# Side-chain swaps in an antibody against 8-oxo-dGTP diphosphatase

The target was 8-oxo-dGTP diphosphatase from Bacteroidota.

Target sequence: MTEVVCAIILNPESKIFAARRAPGKSFAGYWEFPGGKIEEGEKGADALQRELQEELGLDLEIGPSLHAVNWENKTGVFQLEAFICESDLEGMVLQDHDEWGWFEIEDLLEIEMMIADLALLPYLDKYLSQQ

Starting Fv, numbered sequentially along each chain: VH: DVQLQESGPSLVKPSQTLSLTCSVTGDSISGKAWSWIRKFPGNRLEYMGYVSNEGTTYYNPSLKSRISITRDTSKNQYYLDLNSVTTEDTATYYCANYQLGYWGQGTLVTVSA VL: DIVLTQSPATLSVTPGNSVSLSCRASQSIDKNLHWYQQKSHESPRLLIKFAYMRESGIPSRFSGSGSGTDFTLSINSVETEDFGMYFCQQVATENWTFGGGTKLEIK

Modelled complex:
Amino acid sequence: MTEVVCAIILNPESKIFAARRAPGKSFAGYWEFPGGKIEEGEKGADALQRELQEELGLDLEIGPSLHAVNWENKTGVFQLEAFICESDLEGMVLQDHDEWGWFEIEDLLEIEMMIADLALLPYLDKYLSQQ
Amino acid sequence: DVQLQESGPSLVKPSQTLSLTCSVTGDSISGKAWSWIRKFPGNRLEYMGYVSNEGTTYYNPSLKSRISITRDTSKNQYYLDLNSVTTEDTATYYCANYQLGYWGQGTLVTVSA
Amino acid sequence: DIVLTQSPATLSVTPGNSVSLSCRASQSIDKNLHWYQQKSHESPRLLIKFAYMRESGIPSRFSGSGSGTDFTLSINSVETEDFGMYFCQQVATENWTFGGGTKLEIK
């Protein structure tokens, strides 16, 4: 099983960060939560911190795990685990994405977003309603 | 509004290639991924595959080497080719966006000698 | 492949009454299930994503529930325009599969 982590970054207004995959990548033009694969010997939160630095140039406090979703393709089983983060994105430099924005859940359901990331939305919806 | 419309022959002979076109209006195909789906007699739906923004593809394993999905961004069209058809490929064929939120009207293709 | 079994195959209802349609997955798919409606001579219409999240423009009388293997589409106070076929779809694996459908017809 390949383990993947992502950050659901919330601003003080509880809007949700998403970024658009840059040209040259599979599904270029689709939106996703930033993150990446856990490397051998690496813990999930540490992997996420590394990925956020690489992709966004940010050093964020990694919050609680929200949920992990599984999916399967022809190469194997994958798990995507999402962590809540809070930030105003000060100092951000996009390095792997060509656009970003703050979204509401309803917006994320309507834009071209990666399917695995969309599967997290029921759990994010519940999390936000309990705040 | 985005609209999709399938076109192609309604009758194909066994062993030939079924070729369909999806014409997209109201949006550019180059920024998104696009799907083909078919519905057999008896109301069974089958996801066939997609072509991504960059031309990479996913194909349903049941169709393996028989299927090809391609695109021509200059015409704002994408295509389905299904090789070596049999009567079991008789179905209504739909084009749609990747997430299946928008569908074409569908086109019935009959495979018959 | 993940098999989706819908029941009943046909459901007859008088307009104004409420109904529930069942979809059962052969293995756990979390909430990775969508619902579609298809009326005669029309294309499928996406109703519900991820078990319960209604698509924009879908009437509130449609609701979904479930997680894991057992899922339900509920239609509160069926209207005449609701008659037709209903399909569930799993999106937990790259090889997306559909259920065999439930026909909703007038009693």
């Amino acid at each position: 099983m390949t383990e993947v982590v992502c950050a659901i970054i919330l601003n003080p207004e509880s809007k949700i960060f998403a970024a658009r995959r840059a040209p040259g990548k599979s599904f270029a033009g689709y939106w996703e939560f930033p993150g990446g694969k856990i490397e051998e010997g690496e813990k999930g939160a540490d992997a996420l911190q590394r990925e956020l630095q690489e992709e966004l140039g940010l050093d964020l406090e990694i919050g609680p795990s929200l949920h992990a979703v599984n999916w399967e393709n022809k190469t194997g089983v994958f798990q995507l685990e999402a962590f809540i983060c809070e930030s105003d994105l000060e100092g951000m430099v996009l390095q792997d994405h060509d656009e970003w924005g703050w979204f509401e859940i309803e917006d994320l359901l309507e834009i071209e977003m990666m399917i695995a990331d969309l599967a997290l939305l029921p759990y994010l919806d519940k999390y936000l309603s309990q705040q | 509004d985005v609209q999709l419309q399938e076109s192609g022959p309604s009758l194909v002979k066994p062993s030939q290639t079924l070729s369909l076109t999806c014409s997209v209006t109201g949006d550019s195909i180059s920024g998104k991924a696009w799907s083909w789906i078919r519905k057999f007699p008896g109301n069974r739906l089958e996801y066939m595959g997609y072509v991504s923004n960059e031309g990479t593809t996913y194909y349903n394993p049941s169709l393996k080497s028989r299927i090809s999905i391609t695109r021509d961004t200059s015409k704002n069209q994408y295509y389905l080719d299904l090789n070596s058809v049999t009567t079991e490929d008789t179905a209504t064929y739909y084009c749609a966006n990747y997430q299946l939120g928008y569908w074409g009207q569908g086109t019935l293709v009959t495979v018959s000698a | 492949d993940i098999v989706l079994t819908q029941s009943p195959a046909t459901l007859s209802v008088t307009p104004g009454n409420s109904v529930s349609l069942s979809c059962r997955a052969s293995q756990s798919i979390d909430k990775n299930l969508h619902w579609y409606q298809q009326k005669s001579h029309e294309s499928p219409r996406l109703l519900i994503k991820f078990a319960y999240m209604r698509e924009s423009g879908i009437p509130s009388r449609f609701s979904g529930s479930g997680s894991g293997t057992d899922f339900t589409l509920s239609i509160n106070s069926v209207e005449t325009e609701d008659f037709g076929m209903y399909f569930c779809q799993q999106v937990a694996t790259e090889n997306w599969t559909f259920g065999g459908g439930t026909k909703l017809e007038i009693k």

All structures and binding effects described here were predicted by a model, and none is an experimental result.

## Heavy p.Tyr98Val

Heavy p.Tyr98Val left computed binding about where it started. In CDR-H3, the tyrosine had rested against target Phe27, Tyr30 and Ile115, whereas the shorter valine kept no stable contact. Heavy Ala33 also lost hold of target Tyr30, and heavy Tyr50 of target Phe27. Meanwhile, heavy Gln99 reached target Leu118 and heavy Leu100 reached target Ile111, which may have offset the losses. The starting sequence remained the working design.

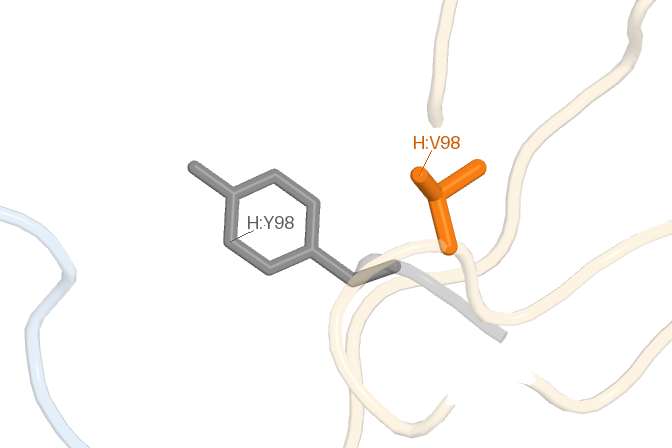
Heavy p.Tyr98Val, with the old binder laid onto the new pose and the old side chain gray, the new one orange and no target residue (blue in the close-ups) near enough to draw. These views use one predicted model apiece and draw its polar contacts as dashes; only those that persist from model to model count as bonds in the text.

## Light p.Ser56Tyr

With light p.Ser56Tyr, the design ranked about the same. The CDR-L2 serine only grazed Glu110, on a target helix, and the larger tyrosine lay against it. An aromatic ring beside a flexible, charged side chain probably buries little useful surface. The swap was not kept.

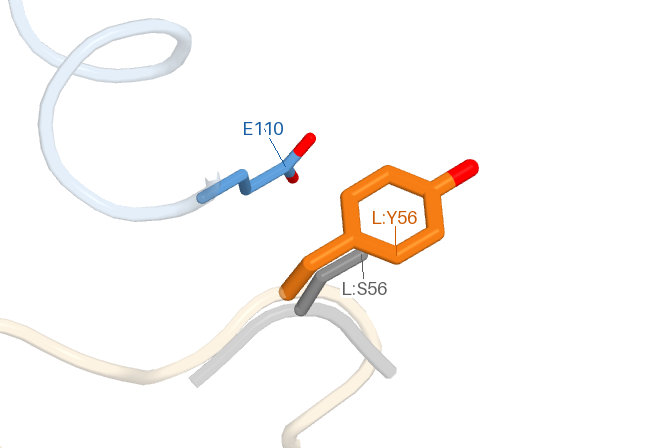
Light p.Ser56Tyr beside target Glu110.

## Light p.Thr93Arg

Light p.Thr93Arg was about as likely to bind as the working design, by the model. The CDR-L3 threonine sat against Glu72, on a target strand. Arginine preserved that contact and added a salt bridge, while light Asp30 settled against target Tyr123. Pairing opposite charges costs both partners some hydration, which may be why the bridge brought no net benefit. Threonine stayed.

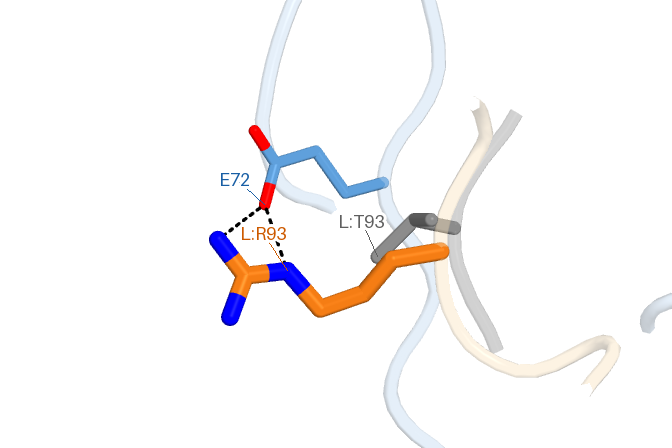
Light p.Thr93Arg beside target Glu72.

## Light p.Ser56His

The modelled interaction was essentially unchanged by light p.Ser56His. Like serine, histidine only brushed target Glu110. Elsewhere, heavy Glu54 gained a hydrogen bond to target Ser26, and heavy Ala33 and Tyr98 lost their close fit with target Tyr30. Neither ring tried at light 56 had helped, suggesting a peripheral position, and serine was retained.

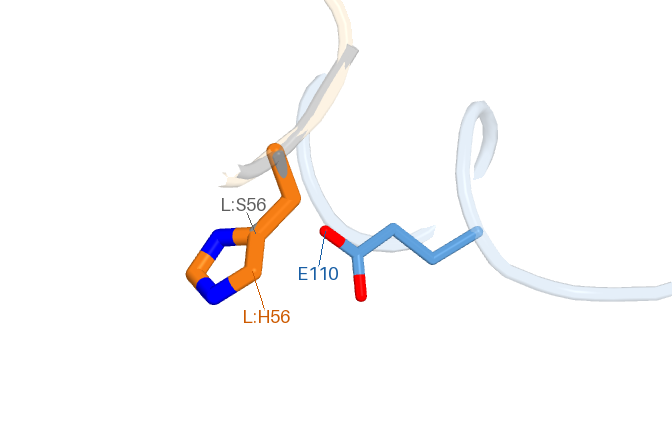
Light p.Ser56His with target Glu110.

## Heavy p.Asn53Ser / light p.Lys49Phe

The combination heavy p.Asn53Ser / light p.Lys49Phe was expected to be a much weaker binder. In CDR-H2, serine kept the asparagine's hydrogen bond to the backbone of target Ala28 but lost its snug fit there. In the light framework, Lys49 had donated a hydrogen bond to the backbone of target Leu109, and phenylalanine could only lean against that residue.

Heavy Ala33 and Tyr50 also lost contacts with target Tyr30 and Phe27, respectively, although the same losses had been tolerated with heavy p.Tyr98Val. Depriving a backbone carbonyl of its donor is a plausible cause of the drop, but neither swap was tested alone. Both were discarded.

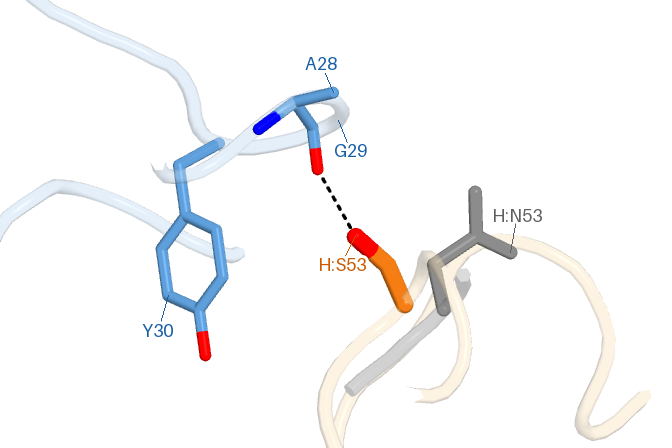
Heavy p.Asn53Ser near target Ala28, Gly29 and Tyr30, with the old binder laid onto the new pose.

## Light p.Asp30Leu / p.Tyr52Leu

Computed binding fell sharply with light p.Asp30Leu / p.Tyr52Leu. Light Asp30, in CDR-L1, had hydrogen-bonded to target His67 and Tyr123. Light Tyr52, in CDR-L2, had covered target Pro122 and hydrogen-bonded to its backbone and to target Asp125.

A leucine side chain can make none of those bonds. However, the model could not place this variant reliably, so its new contacts were unknown, and the loss could not be assigned to either swap. The working design stood.

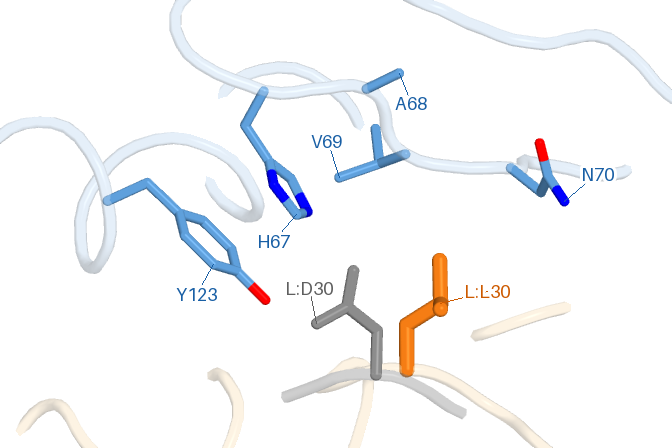
Light p.Asp30Leu with target His67, Ala68, Val69, Asn70 and Tyr123.

## Heavy p.Ser52His

Heavy p.Ser52His made the modelled interaction much stronger. The CDR-H2 serine had scarcely reached Phe27, in a target loop. Histidine fitted against both Phe27 and Ala28 and hydrogen-bonded to the Ala28 backbone, while neighbouring heavy Asn53 gave up its own bond to that backbone. Light Asp30 also moved snugly against target Tyr123.

Histidine offers a flat ring and hydrogen-bonding nitrogens in one compact side chain. It probably filled space that serine had left empty while keeping the loop's backbone satisfied. This variant became the working design.

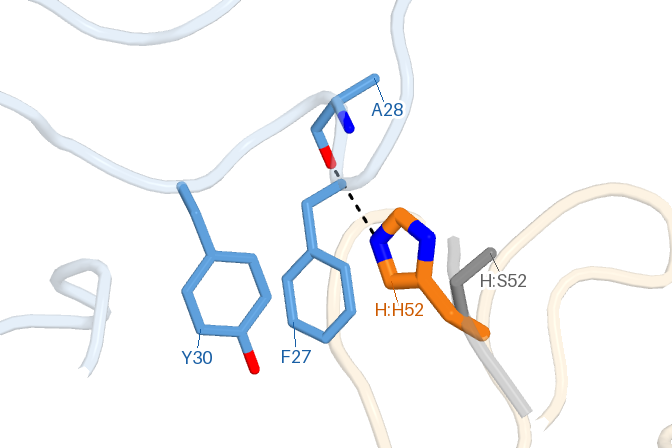
Heavy p.Ser52His with target Phe27, Ala28 and Tyr30.

## Heavy p.Tyr98Gln / light p.Val91Ala

Heavy p.Tyr98Gln / light p.Val91Ala ranked lower than the new working design. Glutamine hydrogen-bonded to target Tyr30 and still touched Ile115, but lacked the ring's contact with Phe27. In CDR-L3, light Val91 had skimmed target Trp71 and Ile115, and alanine made no lasting contact.

Heavy Ala33 lost target Phe27, and heavy Gln99 lost its hydrogen bond to the target Met113 backbone. New contacts from heavy Gln99 to target Leu118 and from light Phe50 to target Leu109 evidently did not compensate. Since valine had earlier been tolerated at heavy 98, losing the ring was not a sufficient explanation. A polar amide in hydrophobic surroundings, the smaller light-chain residue, or both could have been responsible. Neither swap was kept.

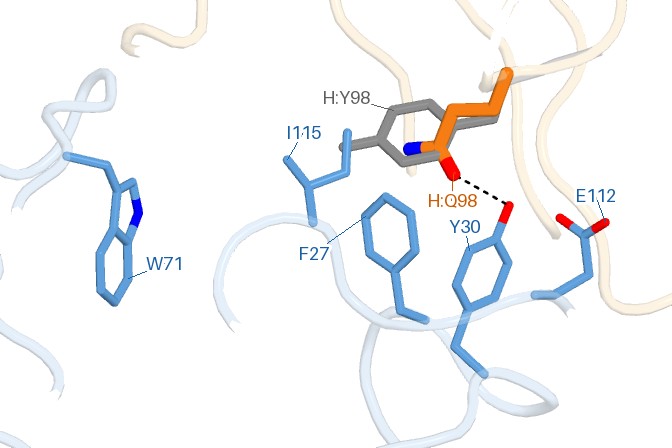
Heavy p.Tyr98Gln among target Phe27, Tyr30, Trp71, Glu112 and Ile115.

## Heavy p.Gly31Glu / p.Tyr98Phe

Computed binding held steady with heavy p.Gly31Glu / p.Tyr98Phe. In CDR-H1, glutamate passed as lightly over target Ala28, Gly29 and Tyr30 as glycine had. Phenylalanine reproduced the tyrosine's contacts with target Phe27, Tyr30 and Ile115, suggesting that the hydroxyl contributed little. The pair was not adopted.

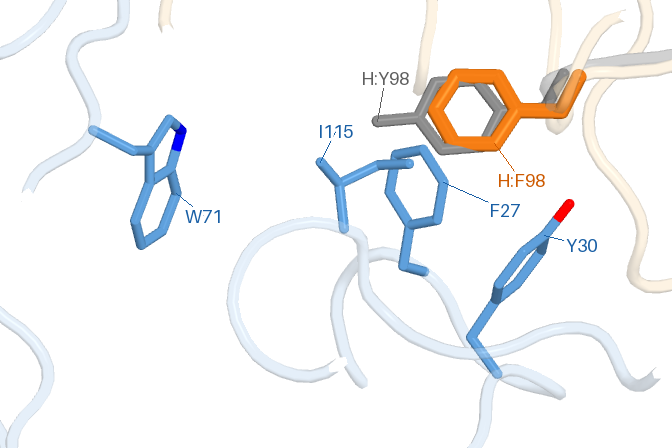
Heavy p.Tyr98Phe among target Phe27, Tyr30, Trp71 and Ile115.

## Light p.Ser56Thr

Light p.Ser56Thr ranked level with the working design. Threonine turned serine's glancing contact with target Glu110 into a hydrogen bond. At the edge of an interface, water competes well for such bonds, which could explain the lack of effect. Serine again stayed.

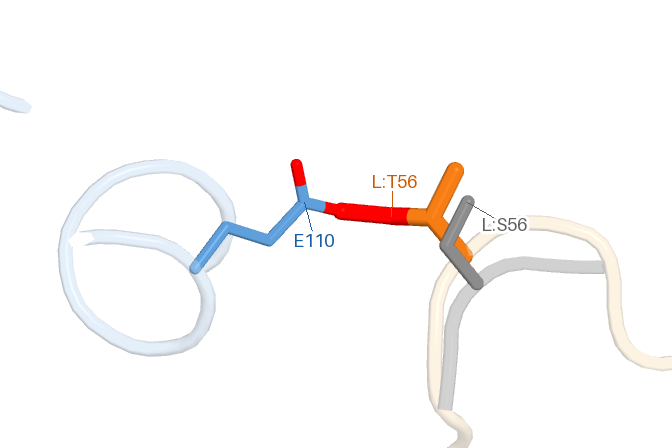
Light p.Ser56Thr next to target Glu110.

## Light p.Tyr52Ile / p.Met53Phe

Light p.Tyr52Ile / p.Met53Phe was expected to be a stronger binder. Isoleucine stayed against target Pro122 but gave up the tyrosine's hydrogen bonds to that residue's backbone and to Asp125. Next door in CDR-L2, methionine had touched target Leu109, Leu121, Pro122 and Asp125. Phenylalanine kept all of these and extended to Ile105.

This helical surface is largely hydrophobic, so a rigid ring may have covered it better than flexible methionine, though the swaps were not separated. The tolerated loss of the tyrosine's bonds also cast suspicion on light p.Asp30Leu in the earlier leucine pair, without settling the matter. Both swaps entered the working design.

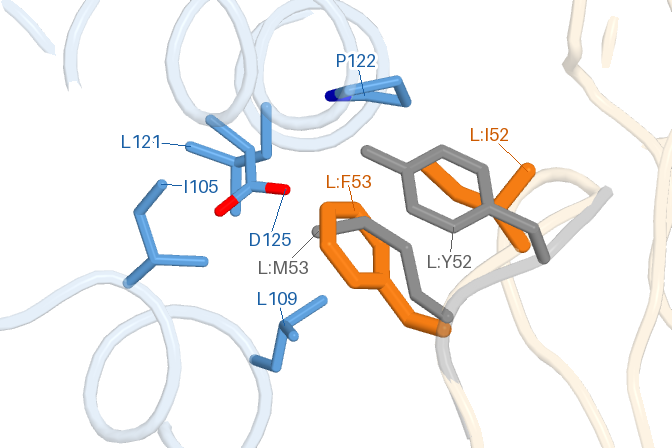
Light p.Tyr52Ile / p.Met53Phe with target Ile105, Leu109, Leu121, Pro122 and Asp125.

## Heavy p.His52Lys

Heavy p.His52Lys was less likely to bind, by the model. Lysine retained the hydrogen bond to the target Ala28 backbone and the contact with Phe27, but lay against Tyr30 instead of Ala28. Heavy Tyr98, in turn, lost its contact with target Tyr30.

Because the hydrogen bond survived, histidine's advantage probably involved its shape as well. A long, flexible, charged chain appeared to suit this partly aromatic spot less well. Histidine was retained.

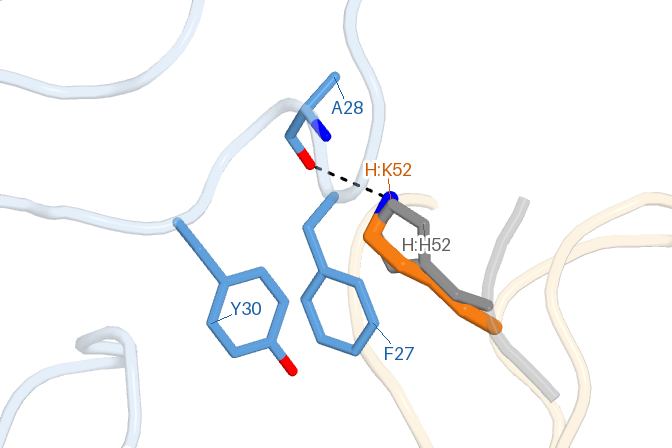
Heavy p.His52Lys with target Phe27, Ala28 and Tyr30.

## Light p.Phe53Trp

With light p.Phe53Trp, the modelled interaction became much weaker. Tryptophan still touched target Ile105, Leu109, Pro122 and Asp125, but no longer Leu121, and light Asp30 lost its close fit against target Tyr123.

Both methionine and phenylalanine had reached Leu121, so the bulkier indole may have been unable to seat as deeply. The contact changes were modest for so large a drop, leaving that explanation tentative. Phenylalanine stayed.

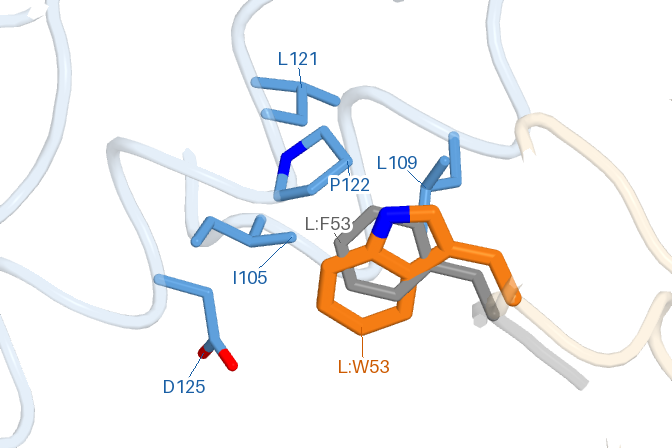
Light p.Phe53Trp with target Ile105, Leu109, Leu121, Pro122 and Asp125.

## Light p.Val91Ser / p.Thr93Ser

Light p.Val91Ser / p.Thr93Ser made no appreciable difference to computed binding. In the working design, light Val91 now rested against target Ile115, and light Thr93 against target Glu72. Each serine only brushed the same partner. These CDR-L3 side chains seemed to carry little load, perhaps because light Ala92 and Glu94 held target Glu72 through backbone hydrogen bonds. The swaps were left out.

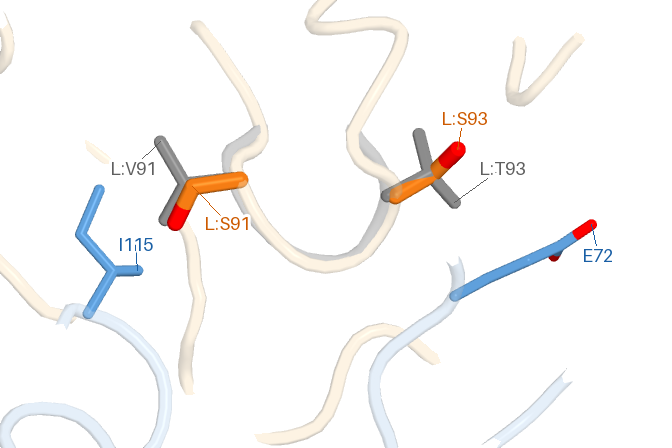
Light p.Val91Ser / p.Thr93Ser with target Glu72 and Ile115.

## Light p.Thr93Ser

On its own, light p.Thr93Ser also ranked about the same. Removing the methyl group loosened the contact with target Glu72, and light Glu55 no longer sat close to the like-charged target Glu110. With threonine, arginine and serine all faring similarly, light 93 looked permissive. The working design was unchanged.

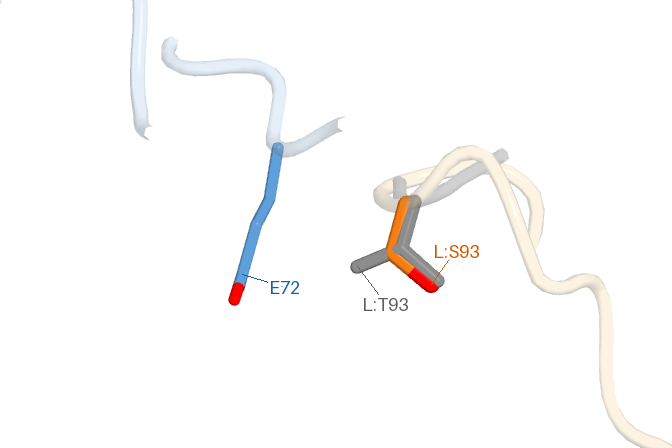
Light p.Thr93Ser beside target Glu72.

## Heavy p.Gly31Asn / light p.Val91Ser

Heavy p.Gly31Asn / light p.Val91Ser was expected to be a comparable binder. Asparagine, like glycine, made only fleeting contact with target Ala28, Gly29 and Tyr30. Serine again loosened the fit to target Ile115, while heavy His52 picked up target Tyr30. Neither new side chain appeared to find a firm partner, and neither was carried forward.

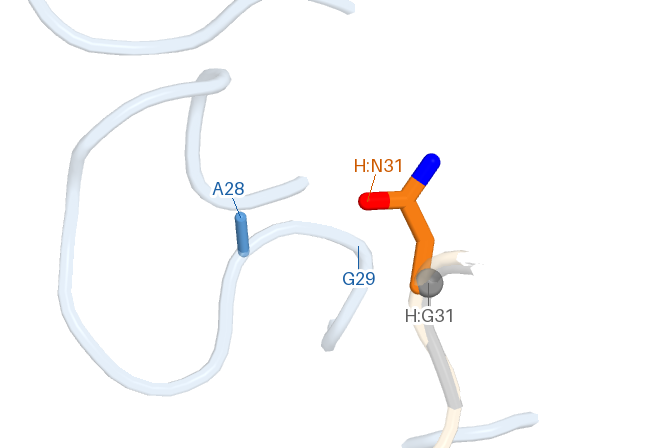
Heavy p.Gly31Asn near target Ala28 and Gly29.

## The resulting design

The best design combined heavy p.Ser52His with light p.Tyr52Ile / p.Met53Phe. It ranked far higher than the start, and its interface was predicted with confidence.

Final sequence: VH: DVQLQESGPSLVKPSQTLSLTCSVTGDSISGKAWSWIRKFPGNRLEYMGYVHNEGTTYYNPSLKSRISITRDTSKNQYYLDLNSVTTEDTATYYCANYQLGYWGQGTLVTVSA VL: DIVLTQSPATLSVTPGNSVSLSCRASQSIDKNLHWYQQKSHESPRLLIKFAIFRESGIPSRFSGSGSGTDFTLSINSVETEDFGMYFCQQVATENWTFGGGTKLEIK

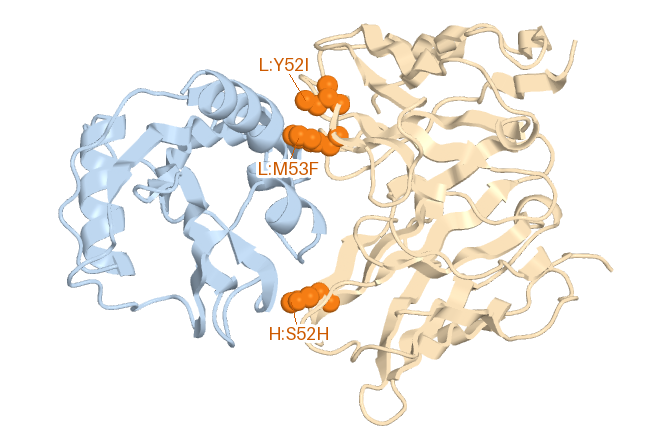
The whole final complex, with the target pale blue, the binder pale orange and the side chains that differ from the start as orange spheres.

## What this target wants from a binder

The predictions favored close fit in two regions. At the target's Phe27–Ala28 loop, heavy 52 did best with histidine, a compact ring that could also bond to the backbone. On the helical patch of target Ile105, Leu109, Leu121 and Pro122, they favored phenylalanine at light 53 together with isoleucine at light 52. Heavy 98, facing target Phe27, Tyr30 and Ile115, accepted tyrosine, phenylalanine or valine, making a largely hydrophobic side chain the safer choice.

They also favored preserving light Asp30's hydrogen bonds to target His67 and Tyr123, light Lys49's bond to the target Leu109 backbone, and heavy Asn53, although each was changed only as part of a pair. The backbone pairing of CDR-L3 with target Glu72 persisted in the final design but was not tested directly.

The choices to avoid, by the model, were tryptophan at light 53, lysine or serine at heavy 52, and glutamine at heavy 98 combined with alanine at light 91. Heavy 31 and light 56 and 93 tolerated varied side chains, and extra polar contacts to target Glu72 or Glu110 brought no predicted gain.